# Side-chain choices in a nanobody against the BMX PH domain

The target is the PH domain of mouse cytoplasmic tyrosine-protein kinase BMX: KSILEELLLKKSQQKKKMSPNNYKERLFVLTKTSLSYYEYDKMKRGSRKGSIEIKKIRCVEKVNLEEQTPVERQYPFQIVYKDGLLYVYASNEESRCQWLKALQKEIR

The starting binder is a 116-residue nanobody (VHH): QLQLVESGGGLVQAGGSLRLSCTASGSAFAMAWFRQGPGKEREFVAYIFVDGGNTNYADSVKGRFTISRDNAKNTLYLQMNSLKSEDTAVYYCAAQGTRPSDGIVWGKGTRVTVSS

This is the structural model for those sequences.
Amino acid sequence: KSILEELLLKKSQQKKKMSPNNYKERLFVLTKTSLSYYEYDKMKRGSRKGSIEIKKIRCVEKVNLEEQTPVERQYPFQIVYKDGLLYVYASNEESRCQWLKALQKEIR
Amino acid sequence: QLQLVESGGGLVQAGGSLRLSCTASGSAFAMAWFRQGPGKEREFVAYIFVDGGNTNYADSVKGRFTISRDNAKNTLYLQMNSLKSEDTAVYYCAAQGTRPSDGIVWGKGTRVTVSS
Repeated sequence: KSILEELLLKKSQQKKKMSPNNYKERLFVLTKTSLSYYEYDKMKRGSRKGSIEIKKIRCVEKVNLEEQTPVERQYPFQIVYKDGLLYVYASNEESRCQWLKALQKEIR
Repeated sequence: QLQLVESGGGLVQAGGSLRLSCTASGSAFAMAWFRQGPGKEREFVAYIFVDGGNTNYADSVKGRFTISRDNAKNTLYLQMNSLKSEDTAVYYCAAQGTRPSDGIVWGKGTRVTVSS
């Protein structure tokens, strides 16, 4: 049922202008109808932290983010949808391209 | 294929300390320690995300055990302090890539015996 499942680093929304950026490891799960992300703890899937209907996704694309994460993960992409924006970091370029290709296919 | 080799187990008196090591032959997204005591099922001890360093611990070991990683050596550590007899177990290193469907890779384990 799932098209792609992978542990990715998600940038959390800043609640205050001066707050430091916050990054969370999430299990991302792509299906034909939704993109969801879950807590991943103790090497197993935890609670769902968010879900976006595929039909609400407007575009997905590589981005340059002028920031240092707490890890050497250099492969950000963004997901623009009706109600907001997600910044996600892949572990390598091959993974980023795989996610872009899979998402672009499903939103068409 | 990723391989994991644990070392550092042994016999230690209650209240003592021991440091376990696990060397990985390749990259992982998360690494963990599990243990299996006599007559018990394997249980989670601690994990660490390789890139972010975020950690999590079983309640029974919080404050006594510290998981850490040397990324240059691809080596995972478990520092065990204030050891108790109930910590006696075979300790297993575990690793997982970015895709959970690929499964968990396990080491052979290293035995820790805590005597009173």

The site spans target strands carrying Glu6 to Leu9, Tyr23 to Glu25, and Tyr40, together with loops around Met43 and Val71. Numbering is sequential along each chain and follows no antibody scheme.

Every structure and binding outcome described here is computed rather than measured. Each design makes one substitution in the template, the best binder so far, and is compared with it.

## Design 1: position 52

Leucine in place of Gly52 is predicted to be strongly favorable for binding. Glycine only grazes the target's Glu25 and Val71, whereas leucine rests against Leu9, Tyr23, Glu25 and Pro70. It likely covers a largely nonpolar patch that glycine leaves open. This design becomes the template.

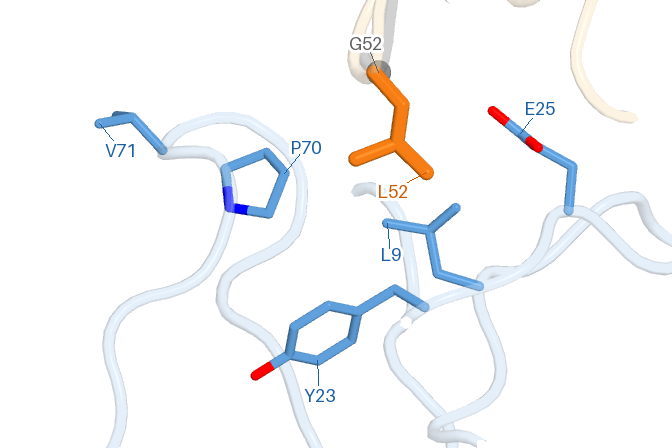
Leucine (orange) in place of Gly52 (gray), with target residues Leu9, Tyr23, Glu25, Pro70 and Val71 (blue). Throughout, dashed lines are the polar contacts of just the one model drawn; the text goes by what most predictions agree on, which may be fewer bonds.

## Design 2: position 98

Serine in place of Thr98 is classified by the model as affinity-neutral. Both residues hydrogen-bond to the target's Glu6 and pair backbone to backbone with its Leu7, so threonine's methyl group appears dispensable. The template keeps Thr98.

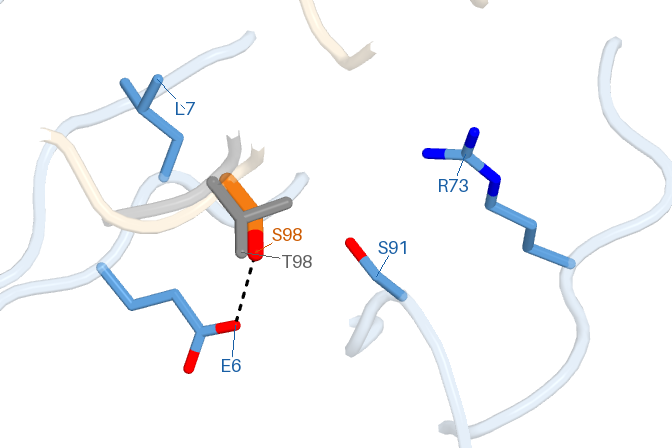
Serine in place of Thr98, near target Glu6 and Leu7.

## Design 3: position 104

Per the model, lysine in place of Ile104 probably leaves recognition of the target intact. Either side chain touches target Met43, and lysine's hydrocarbon stem may stand in for isoleucine. The template is unchanged.

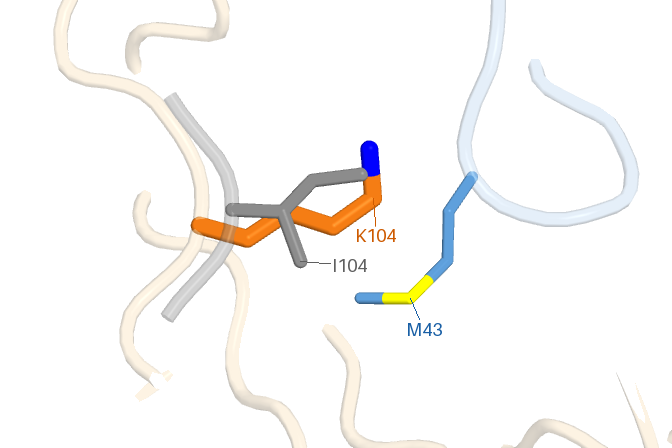
Lysine in place of Ile104, beside target Met43.

## Design 4: position 52

Asparagine in place of Leu52 is expected to make a much worse binder. It gains a hydrogen bond to the target's Glu25 but gives up leucine's contacts with Leu9, Tyr23 and Pro70. The polar bond apparently cannot repay the loss of buried nonpolar surface. Leu52 stays.

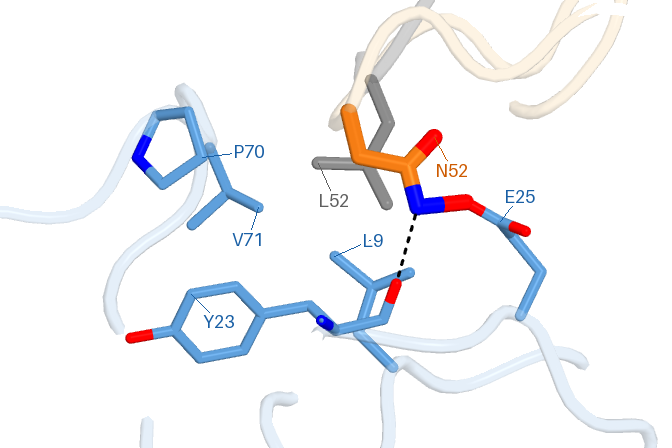
Asparagine in place of Leu52, with target Leu9, Tyr23, Glu25 and Pro70.

## Design 5: position 52

Isoleucine in place of Leu52 is computed to be unfavorable for binding. On the target, it still meets Leu9 and Glu25 and adds Val71, but misses Tyr23 and Pro70. The two isomers are similarly hydrophobic, which suggests that the position of the branch matters. The template retains leucine.

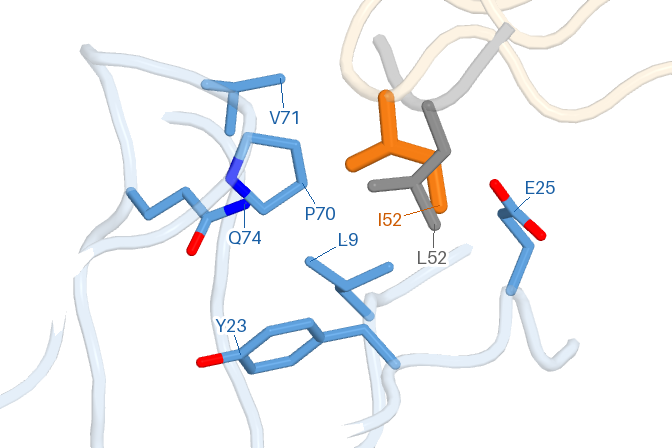
Isoleucine in place of Leu52, with target Leu9, Tyr23, Glu25, Pro70 and Val71.

## Design 6: position 29

Arginine in place of Phe29 is classified, in the prediction, as strongly affinity-reducing. The phenyl ring lies against the target's Leu7, Glu25 and Arg73. Arginine keeps only Leu7, adding a hydrogen bond to its backbone, and binder Asp51 loses its salt bridge to target Arg73. A flexible, charged chain seems a poor replacement for a broad ring. Phe29 stays.

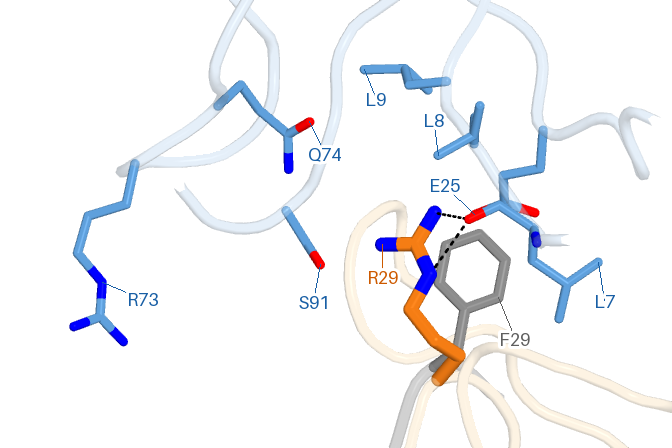
Arginine in place of Phe29, with target Leu7, Glu25 and Arg73.

## Design 7: position 51

Per the model, valine in place of Asp51 probably enhances recognition of the target. Aspartate forms a salt bridge with the target's Arg73, while valine instead contacts Leu9 and Gln74. Binder Phe29 also leaves Arg73 and gains target Leu8 and Leu9, and binder Leu52 reaches target Lys24. Closer nonpolar packing around Leu9 plausibly outweighs the lost charge pair. This design becomes the template.

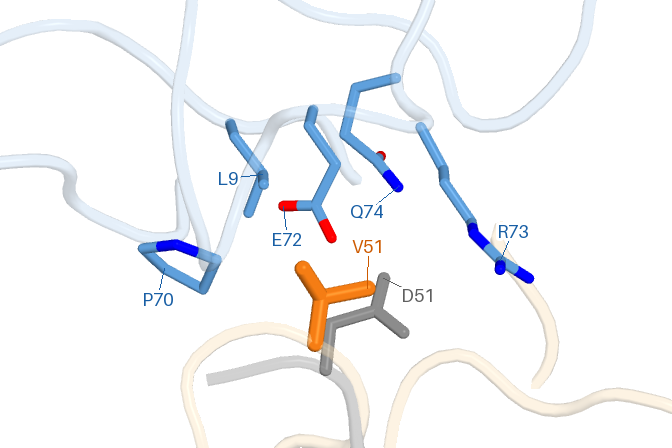
Valine in place of Asp51, with target Leu9, Arg73 and Gln74.

## Design 8: position 29

Valine in place of Phe29 makes for a much worse predicted binder. In this template the ring spans the target's Leu7, Leu8, Leu9 and Glu25, but valine reaches only Leu7. Binder Thr98 also loses its hydrogen bonds to target Glu6 and Leu7. Nonpolar character without the ring's size appears insufficient, and Phe29 is kept.

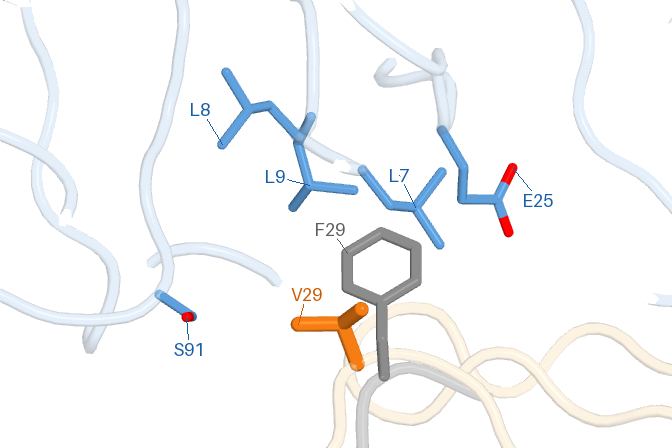
Valine in place of Phe29, with target Leu7, Leu8, Leu9 and Glu25.

## Design 9: position 96

Leucine in place of Gln96 is modelled as unfavorable for binding. Glutamine touches the target's Leu7 and hydrogen-bonds to its Tyr40. Leucine contacts both, plus Met43, but its side chain cannot form that bond, which may be worth more here than added packing. Gln96 stays.

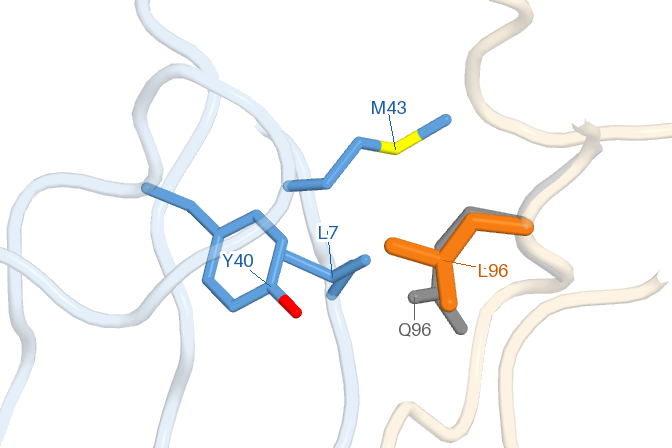
Leucine in place of Gln96, with target Leu7, Tyr40 and Met43.

## Design 10: position 98

For glutamine in place of Thr98, the computed classification is affinity-reducing. Backbone pairing with the target's Leu7 persists, while the other hydrogen bond moves from Glu6 to Ser91. Binder Val51 and Arg99 lose touch with target Gln74 and Glu6, respectively. The longer side chain may fit awkwardly beside the strand. The template keeps Thr98.

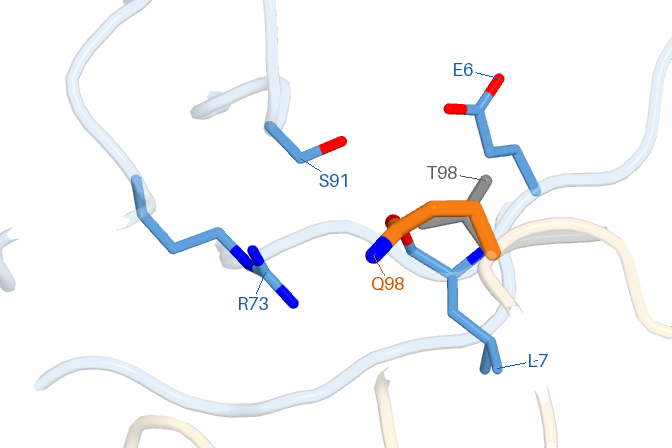
Glutamine in place of Thr98, with target Glu6, Leu7 and Ser91.

## Design 11: position 104

Proline in place of Ile104 probably leaves recognition intact, according to the model. Proline preserves the contact with target Met43. Binder Ala32 parts from that methionine, and binder Arg99 from target Glu6, at no evident cost. Ile104 remains in the template.

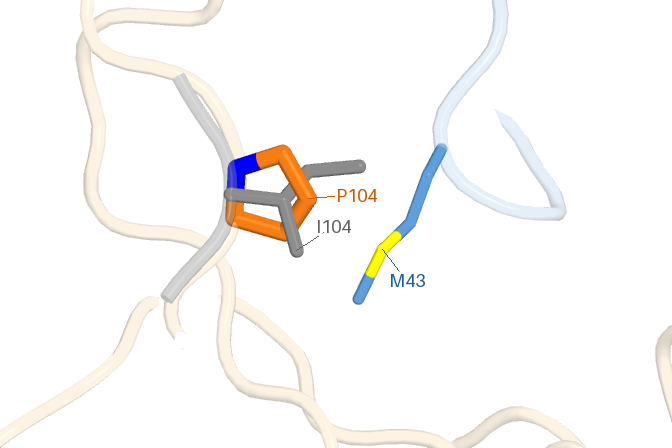
Proline in place of Ile104, beside target Met43.

## Design 12: position 29

Against the target, glutamine in place of Phe29 is predicted to make a far worse binder. Contacts with target Leu8, Leu9 and Glu25 disappear, leaving Leu7, and binder Asn54 loses its hydrogen bond to Glu25. Like arginine and valine, glutamine seems unable to cover the strand as the ring does. Phe29 stays.

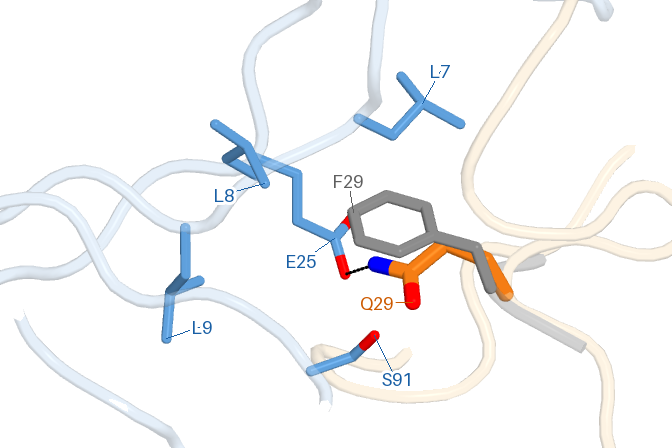
Glutamine in place of Phe29, with target Leu7, Leu8, Leu9 and Glu25.

## Design 13: position 47

Leucine in place of Tyr47 is predicted to be favorable for binding. Tyrosine leans on the target's Lys42 and Met43, and leucine on Met43 alone. Target Tyr40 gains binder Phe49 as a neighbor and loses Pro100, while binder Asn56 drops its hydrogen bond to target Asp41. A smaller side chain may let the surfaces settle together, although the contacts do not clearly explain the gain. This design becomes the template.

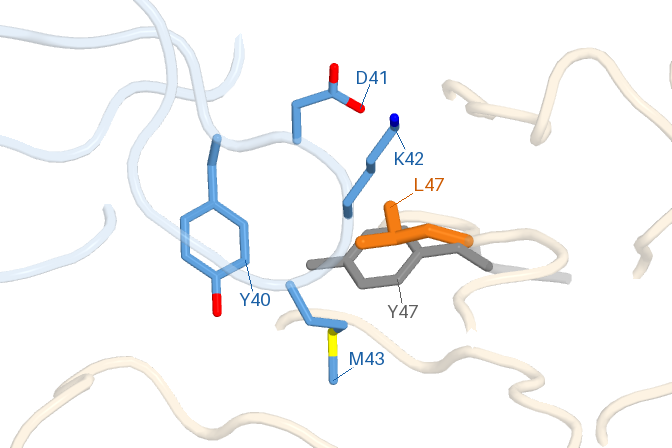
Leucine in place of Tyr47, with target Tyr40, Asp41, Lys42 and Met43.

## Design 14: position 49

The model classifies serine in place of Phe49 as affinity-reducing. Phenylalanine bridges the target's Glu25 and Tyr40. Serine hydrogen-bonds to Glu25 but falls short of Tyr40, and binder Phe34 loses contact with target Met43. The ring's bulk likely matters more than the new bond. Phe49 is kept.

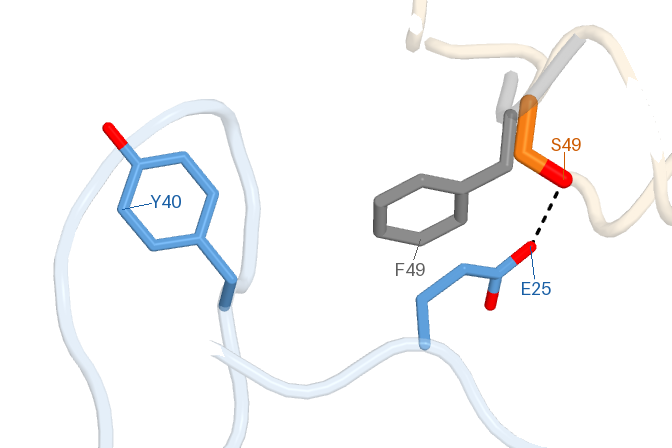
Serine in place of Phe49, with target Glu25 and Tyr40.

## Design 15: position 104

Per the model, leucine in place of Ile104 probably leaves recognition as it is. Both touch target Met43, which now also meets binder Ala30. Taken with lysine and proline, this suggests an undemanding contact. The template is unchanged.

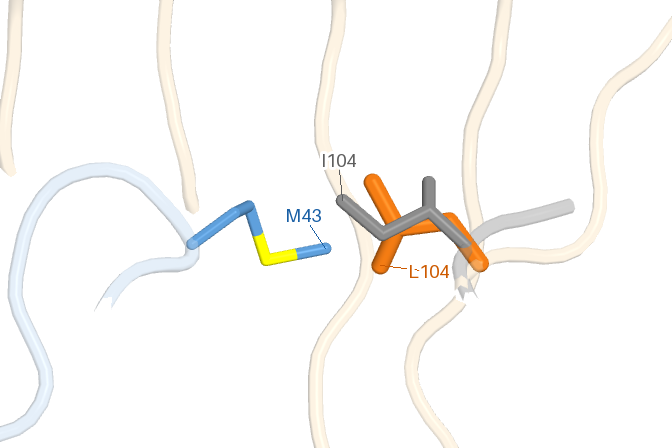
Leucine in place of Ile104, beside target Met43.

## Design 16: position 98

Isoleucine in place of Thr98 is expected to make an essentially unchanged binder. It loses the hydrogen bond to target Glu6 but still touches that residue and pairs with the backbone of target Leu7. The hydroxyl therefore looks optional, although a new hydrogen bond from binder Asn56 to the backbone of target Lys42 could be compensating. Thr98 stays.

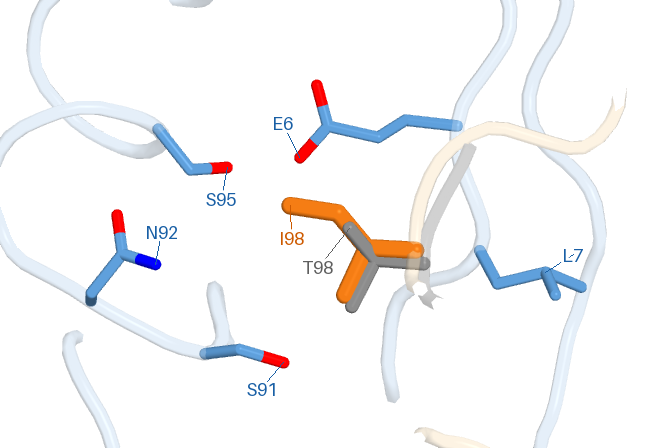
Isoleucine in place of Thr98, with target Glu6, Leu7 and Ser91.

## The best design

Design 13 ranks highest: QLQLVESGGGLVQAGGSLRLSCTASGSAFAMAWFRQGPGKEREFVALIFVVLGNTNYADSVKGRFTISRDNAKNTLYLQMNSLKSEDTAVYYCAAQGTRPSDGIVWGKGTRVTVSS

It carries leucine in place of Tyr47, valine in place of Asp51 and leucine in place of Gly52. Its predicted binding is far better than that of the starting nanobody, and its interface is modelled with confidence.

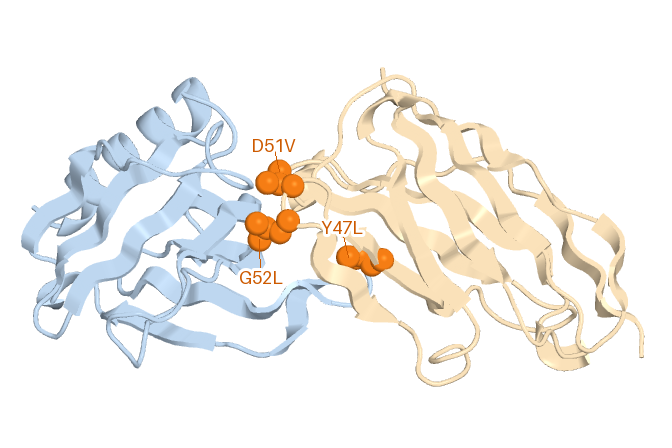
The final complex, with the target pale blue, the binder pale orange and the side chains that differ from the start as orange spheres.

## What this target wants from a binder

The predictions favor well-fitted nonpolar side chains around the target's Leu9. The largest effects come from binder Phe29, whose ring covers target Leu7 to Leu9, and binder Leu52, which reaches target Tyr23 and Pro70. Beside it, valine is preferred to a salt-bridging aspartate at position 51.

Toward target Tyr40 and Met43, the predictions favor a binder with leucine over tyrosine at 47, a phenyl ring at 49 and a hydrogen-bonding glutamine at 96. Position 98 pairs with the target through its backbone and accepts threonine, serine or isoleucine, while 104 tolerates every replacement tried.

The predictions argue against removing the rings at 29 and 49, against glycine, asparagine or isoleucine at 52, and against leucine at 96 or glutamine at 98. At positions 29, 49 and 52, they consistently prefer broad packing to an added hydrogen bond.